Engineer: The target is a protein-disulfide reductase from Bdelloidea, possibly a single domain of it: MAGVAKLFDGHILDKSNRNVDLNHEKYQGKAIGLYFSAHWCPPCRGFTPILVDFYNKYGSEKNLEIIFISSDNDEESFNEYYQEMPWLTLDFKEREISS

The starting nanobody, numbered sequentially like the target, is: QVQLVESGGGSVQPGESLRLSCQASGRGSDIASMAWYRQAPGKQRELVARILFSGKPEYGDSAWGRFTISRDNTRNTVYLQMTSLNVEDTAVYYCNGIAIFFNGGLGMEMYWGRGTQVTVSS

Predicted starting complex, target first:
């Protein structure tokens, strides 16, 4: 699990669009959840706010970090959807390559 | 595995109250969302109320002002307090839960109870 997340190291951004070093001390011992989702997916859009509530209550105090992996077709859709999320994301250019 | 078991249904007269319970077993503390849906004869299943892990509630149109959802995380149980019942509330009430798990990625799994009948008639 942690090893898969490290394949994207150097390409993970925070909400301020800054690169995140997953080797930093504050991520040590954290469970990393990869959230594959897209704005064009109606069931996904229904689940995201439930996951946000869970993350805000559980994740910050229970050693969980989430990384959004977008399957959106364009950056505008990605940006609109990511505004609803409080966690980290894979850089959109990397999502385009992986899709 | 998560199993949801409803109780508290029954027959009542208009204006009376009922309290439904749904107990989750197997993964109760990891359930991000618990909800009540209902399905009346000839109608589609509709959301009555939902409560998130934080305790934040959401109510469907049918519940407005009359029903209260709550959860007890120590008992892994969700409750629906129904007051001022009328004939239109006659339905099978289903418990729904959304569990979060980590297995090769973040996933969600939805569970349904078998339902409990609520009948309102004079």
């Amino acid at each position: 699990m942690a090893g898969v997340a490290k394949l994207f190291d150097g390409h993970i951004l925070d909400k301020s669009n800054r690169n995140v070093d997953l080797n930093h001390e504050k991520y040590q011992g954290k469970a990393i959840g990869l959230y594959f989702s897209a704005h064009w997916c109606p069931p996904c859009r229904g689940f995201t706010p439930i996951l946000v509530d869970f993350y805000n209550k559980y994740g910050s105090e229970k050693n969980l970090e989430i990384i959004f992996i977008s399957s959106d077709n364009d950056e505008e859709s990605f940006n609109e959807y990511y505004q609803e999320m409080p966690w980290l994301t894979l850089d959109f250019k990397e999502r385009e390559i992986s899709s | 595995q998560v199993q949801l078991v409803e109780s508290g249904g029954g027959s009542v007269q208009p204006g009376e109250s009922l309290r439904l319970s749904c107990q989750a077993s197997g993964r109760g503390s990891d359930i991000a969302s618990m909800a009540w849906y209902r399905q009346a004869p000839g109608k589609q299943r509709e959301l009555v109320a939902r409560i998130l892990f934080s305790g934040k509630p959401e109510y469907g149109d049918s519940a407005w002002g009359r029903f209260t959802i709550s959860r007890d995380n120590t008992r892994n149980t969700v409750y629906l307090q129904m007051t001022s019942l009328n004939v239109e509330d006659t339905a099978v009430y289903y418990c729904n839960g959304i569990a979060i798990f980590f297995n090769g990625g973040l996933g969600m799994e939805m569970y349904w109870g078998r339902g409990t009948q609520v009948t309102v008639s004079s």

Analyst: Every structure and outcome here is a computed prediction, not a laboratory measurement.

Engineer: Can you tell me whether Met108Tyr improves or worsens binding?

Analyst: It is predicted to improve it, and becomes the working design. Both side chains at this CDR3 position rest against Phe47 in a target helix, but tyrosine probably benefits from ring-to-ring contact.

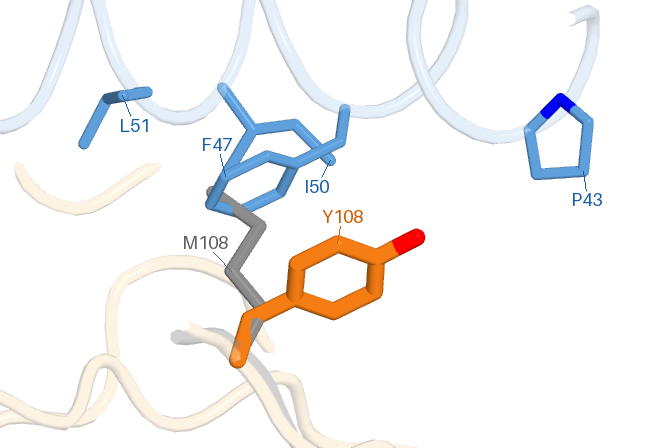
Met108Tyr near target Phe47, with the old side chain gray, the new one orange and target residues blue. In every panel, a dashed line is a polar contact in that particular model; some don't hold up in repeat predictions, and the text doesn't count them.

Engineer: What's the binding outcome of Ile31Leu?

Analyst: No meaningful predicted shift, so Ile31 stays. Neither isomer at this CDR1 position keeps in contact with the target.

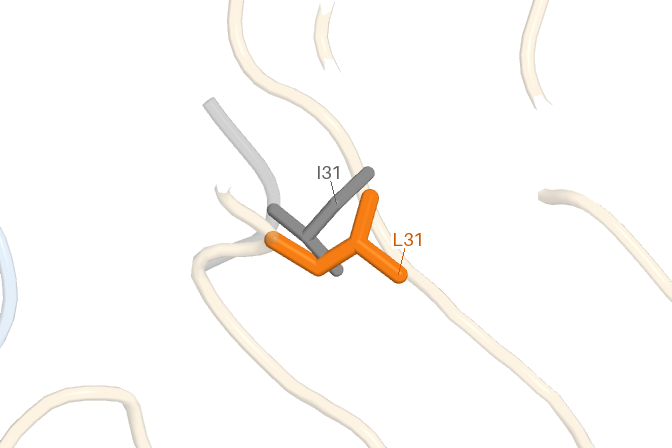
Ile31Leu, with no target residue close enough to draw.

Engineer: Does Ser54Thr compromise binding relative to the working design?

Analyst: Yes, in the prediction, so it is dropped. CDR2's Ser54 hydrogen-bonds to target Asp53 through backbone and side chain. Threonine keeps those bonds but also presses on target Asp53 and Lys57, so its extra methyl may crowd this polar spot.

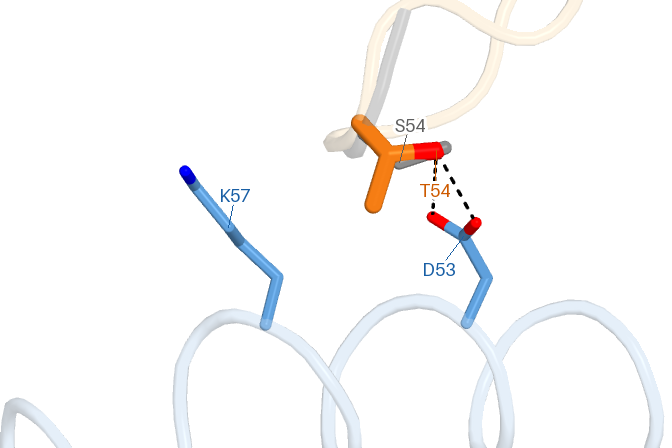
Ser54Thr beside target Asp53 and Lys57.

Engineer: Does Ser33Gly + Ile100Val + Gly105Tyr + Leu106Phe improve or worsen binding?

Analyst: It is predicted to worsen it greatly. Binder position 33, in CDR1, nearly loses target Ile50. In CDR3, Val100 lets go of target Phe47 and Phe54, though Tyr105 gains target Leu34. Phe106 loses leucine's backbone bond to Leu34 and its hold on target Tyr35, Phe47, Leu51 and Ile66. The ring may fit poorly, but no substitution can be blamed alone.

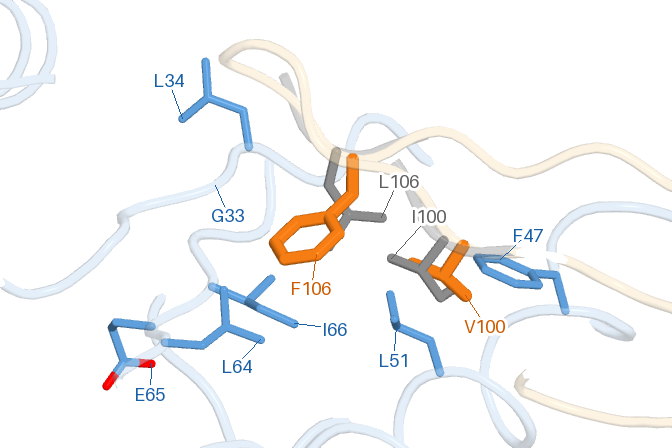
Leu106Phe and Ile100Val near target Leu34, Phe47, Leu51 and Ile66.

Engineer: What's the outcome of Ser54Asn?

Analyst: A large predicted reduction. The model cannot place the nanobody reliably, leaving no new contacts to compare. Perhaps the longer amide cannot reproduce serine's close fit with target Asp53.

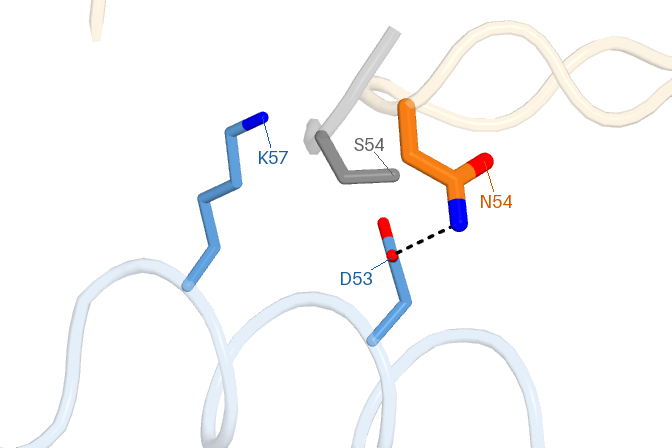
Ser54Asn with target Asp53 and Lys57.

Engineer: Does Phe102Leu + Gly105Ile + Leu106Ile + Tyr108Pro compromise binding?

Analyst: No, it is predicted to match the working design, which stands. These CDR3 replacements are all nonpolar. Leu102 keeps target Leu64 and adds Tyr58, Ile105 reaches target Phe36, Ile106 keeps most of leucine's partners, and Pro108 still meets target Phe47. Binder Gly104 also gains a backbone bond to target Leu34. Gains and losses may cancel.

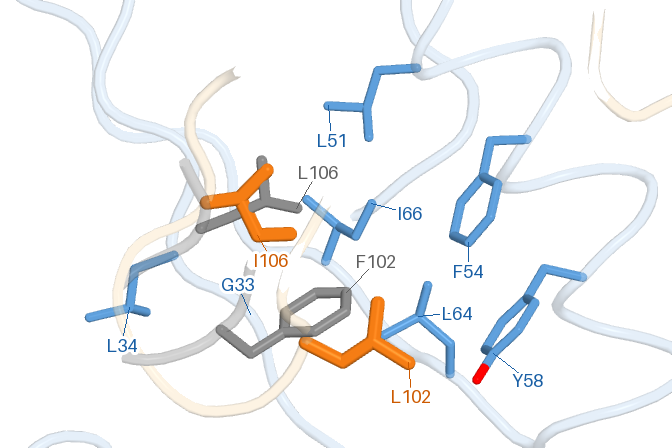
Leu106Ile and Phe102Leu near target Leu34, Tyr58, Leu64 and Ile66.

Engineer: Can you tell me whether Phe53Leu helps or hurts?

Analyst: Neither; it looks neutral in the model and is not adopted here. This CDR2 residue keeps its backbone bond to target Asp53 and its contacts with Phe54 and Lys57, adding Tyr58. A ring seems unnecessary against this helix.

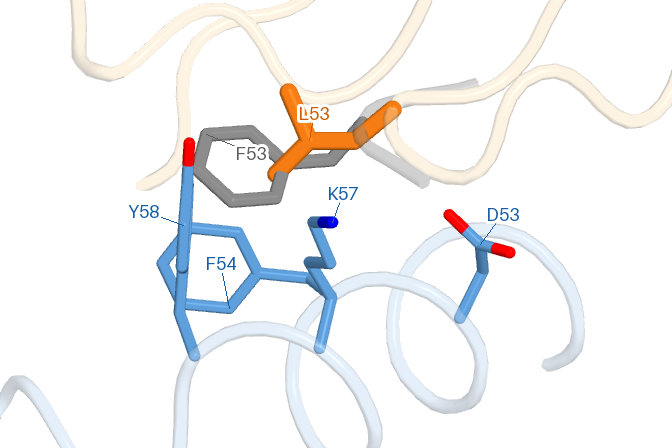
Phe53Leu beside target Asp53, Phe54, Lys57 and Tyr58.

Engineer: What's the binding outcome of Ala32Arg + Phe53Ser + Phe102Glu + Tyr108Phe?

Analyst: A steep predicted reduction, with no dependable placement. Binder Ala32, in CDR1, and Phe53 normally touch target Phe54, while binder Phe102 touches target Leu64. Charged or polar replacements probably suit those oily partners badly, though their effects are not separated.

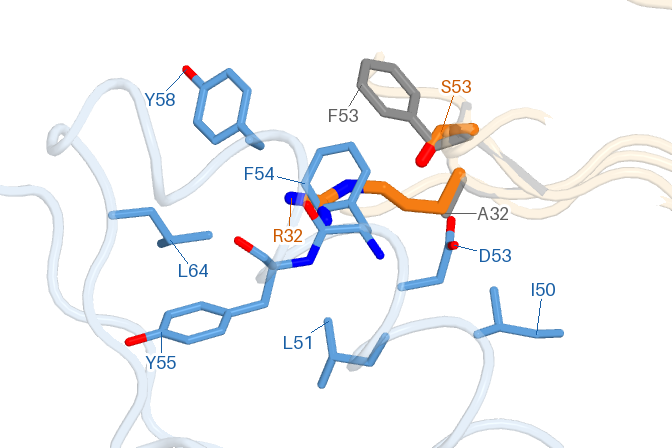
Phe53Ser and Ala32Arg laid onto the earlier design's pose, near target Asp53 and Phe54.

Engineer: Does Ser54Leu compromise binding?

Analyst: Yes, it is predicted to. Leucine keeps the backbone bond to target Asp53 and leans on Asp53 and Lys57, but lacks serine's hydrogen-bonding hydroxyl. Binder Ile98, in CDR3, also loses target Phe47. All three larger replacements fare worse, suggesting that serine's small size matters.

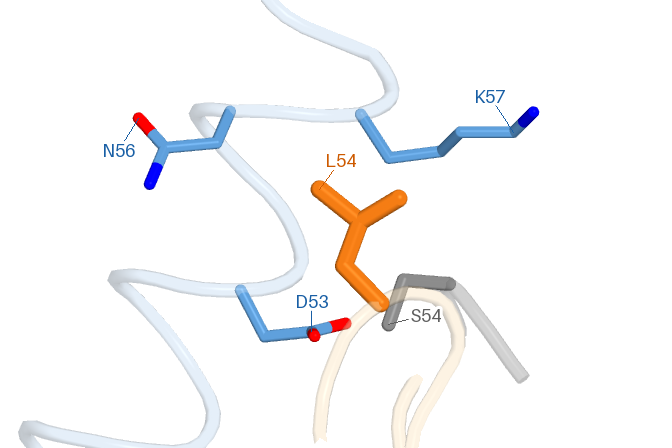
Ser54Leu near target Asp53, Asn56 and Lys57.

Engineer: Does Leu106Ile alone improve or worsen binding?

Analyst: Neither, according to the prediction, so leucine stays for now. Isoleucine keeps the backbone bond to target Leu34, adds packing there, and still touches target Gly33, Tyr35, Phe47, Leu51 and Ile66. This hydrophobic site between strands and helix apparently accepts either isomer.

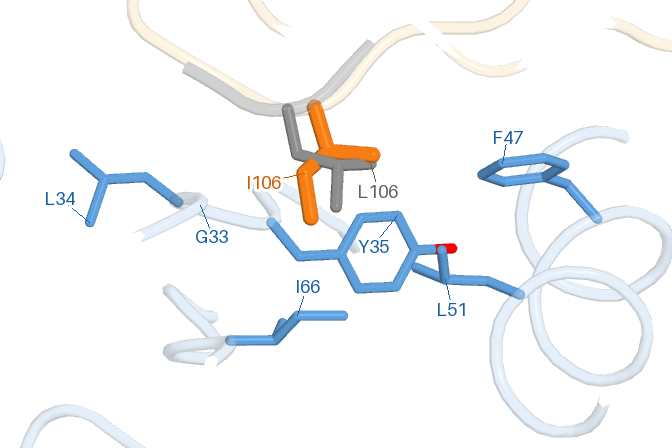
Leu106Ile among target Gly33, Leu34, Tyr35, Phe47, Leu51 and Ile66.

Engineer: What's the outcome of Ala32Phe + Gly105Asp + Leu106Asp + Tyr108Trp?

Analyst: A large predicted reduction, and the docking becomes uncertain. Burying a charge in binder Leu106's hydrophobic site would probably be costly, but the neighboring aspartate and the bulkier rings facing target Phe54 and Phe47 could also contribute.

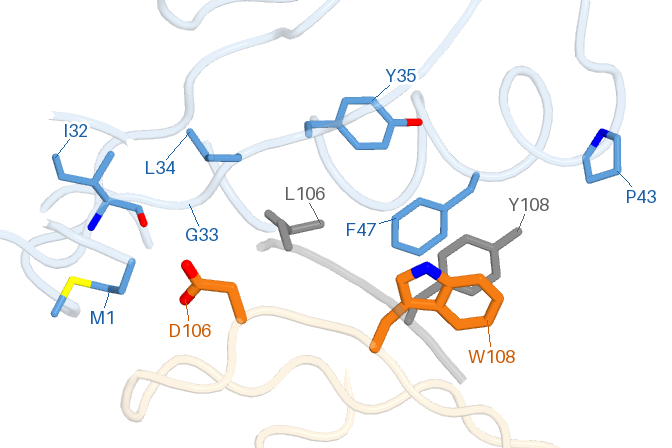
Leu106Asp and Tyr108Trp near target Leu34, Tyr35 and Phe47.

Engineer: Does Leu52Asp + Phe53Ile + Ile100Ala + Tyr108Phe compromise binding?

Analyst: Yes, severely in the prediction, with no trustworthy arrangement. CDR2's Leu52 lies against target Ile50 and Asp53, so aspartate could bring like charges together. Alanine may also be too short to bridge target Phe47 and Phe54 as binder Ile100 does. The cause remains unresolved.

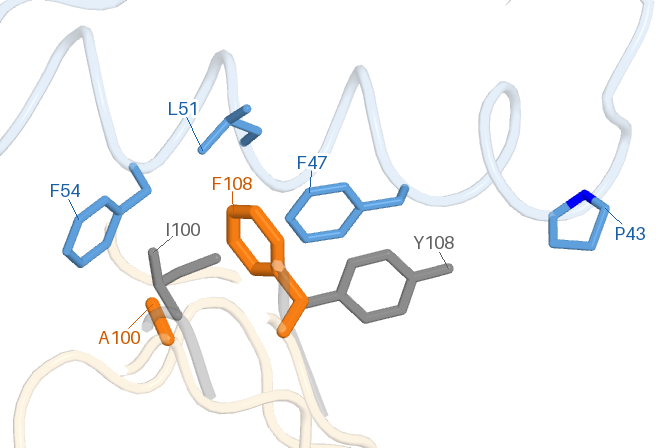
Tyr108Phe and Ile100Ala laid onto the earlier design's pose, near target Phe47, Leu51 and Phe54.

Engineer: Can you tell me whether Tyr108Leu improves or worsens binding?

Analyst: It is predicted to worsen it, so tyrosine stays. Leucine still touches target Phe47, but binder Ile100 no longer does. Tyrosine may organize this cluster better than leucine or methionine, although proline is tolerated alongside other substitutions.

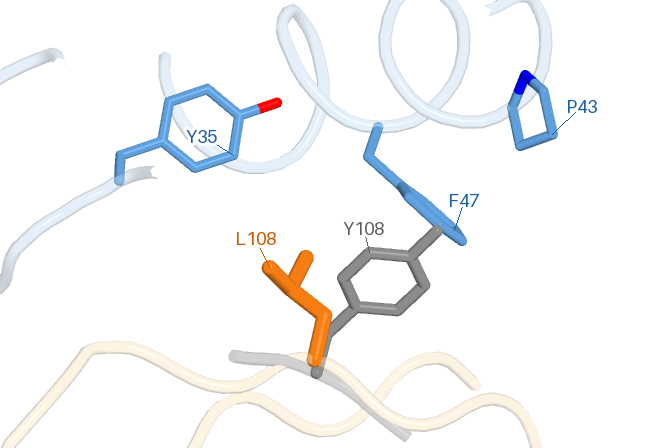
Tyr108Leu near target Tyr35, Pro43 and Phe47.

Engineer: What's the binding outcome of Ile100Val + Gly104Asp?

Analyst: No meaningful predicted shift, and the pair is set aside. The shorter Val100 keeps target Phe47 but loses Phe54, apparently at little cost. Binder position 104 makes no lasting contact as either residue.

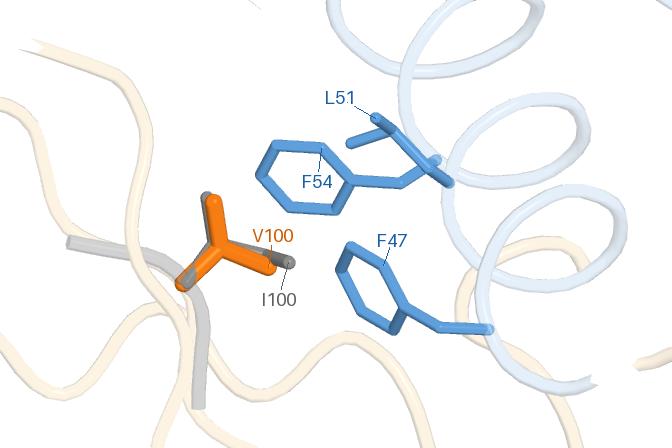
Ile100Val near target Phe47, Leu51 and Phe54.

Engineer: Does Ser29Ala + Phe53Leu + Asn103Gly + Leu106Ile compromise binding?

Analyst: No, it is a predicted improvement and becomes the working design. Binder Leu53 trades target Phe54 for Tyr58, and Ile106 adds packing on target Leu34. Binder Ile100 gains target Leu51, while Ala32 loses target Phe54. Yet Phe53Leu and Leu106Ile are each neutral alone, and binder positions 29 in CDR1 and 103 in CDR3 have no stable contacts before or after. The contacts don't settle why it improves.

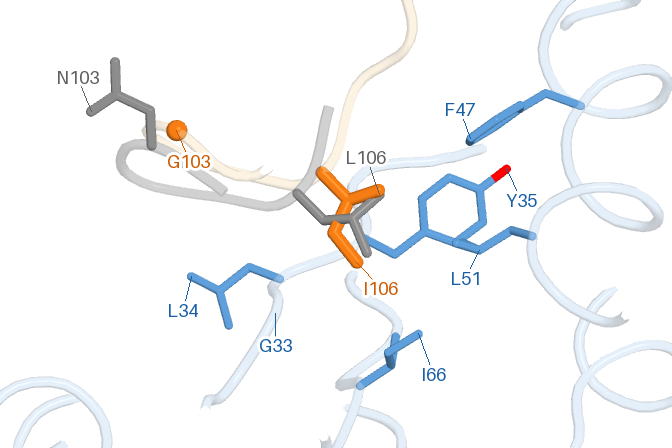
Leu106Ile and Asn103Gly, with target Leu34, Tyr35, Phe47, Leu51 and Ile66.

Engineer: Does Gly104Asp + Gly105Ile improve or worsen binding?

Analyst: It is predicted to improve it, and both are kept. The glycines only graze the target strand. Now Asp104 bonds backbone to backbone with target Leu34, and Ile105 rests on target Phe36. Binder Phe102 leaves target Phe54 and gains Ala31, Ile32 and Gly33, while Ile106 gives up target Tyr35 and Phe47. CDR3 seems to settle along the strand. Each substitution also appears in an earlier neutral variant, so neither earns sole credit.

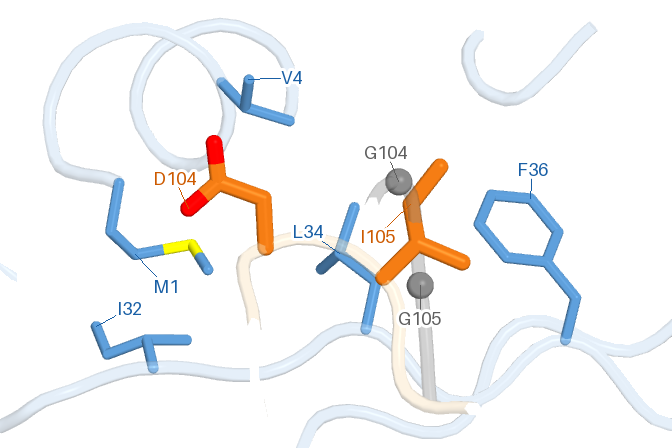
Gly104Asp and Gly105Ile near target Ile32, Leu34 and Phe36, with the old binder laid onto the new pose.

Engineer: Which design is best overall?

Analyst: That one, carrying Ser29Ala + Phe53Leu + Asn103Gly + Gly104Asp + Gly105Ile + Leu106Ile + Met108Tyr. It is predicted to bind far better than the start, with a confidently modelled interface.

Its sequence is: QVQLVESGGGSVQPGESLRLSCQASGRGADIASMAWYRQAPGKQRELVARILLSGKPEYGDSAWGRFTISRDNTRNTVYLQMTSLNVEDTAVYYCNGIAIFFGDIIGYEMYWGRGTQVTVSS

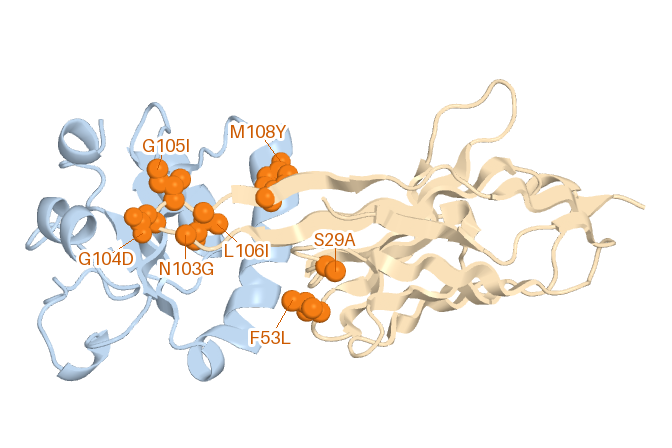
The whole final complex, target pale blue and binder pale orange, with side chains that differ from the start as orange spheres.

Engineer: What does this target want from a binder?

Analyst: The predictions favor a largely hydrophobic CDR3. Binder Ile98, Ile100 and Tyr108 gather around target Phe47, with tyrosine the best single choice tried at 108. Binder Phe102, Ile105 and a leucine or isoleucine at 106 cover the target strands, while the backbone at 104 and 106 pairs with target Leu34. In CDR2, they favor leucine or phenylalanine at 53 against the helix, and a small serine at 54 bonding to target Asp53.

Avoid enlarging binder Ser54. Be wary too of charges at binder positions 32, 52, 102 and 106, or a ring at 106, though that evidence comes only from combined substitutions.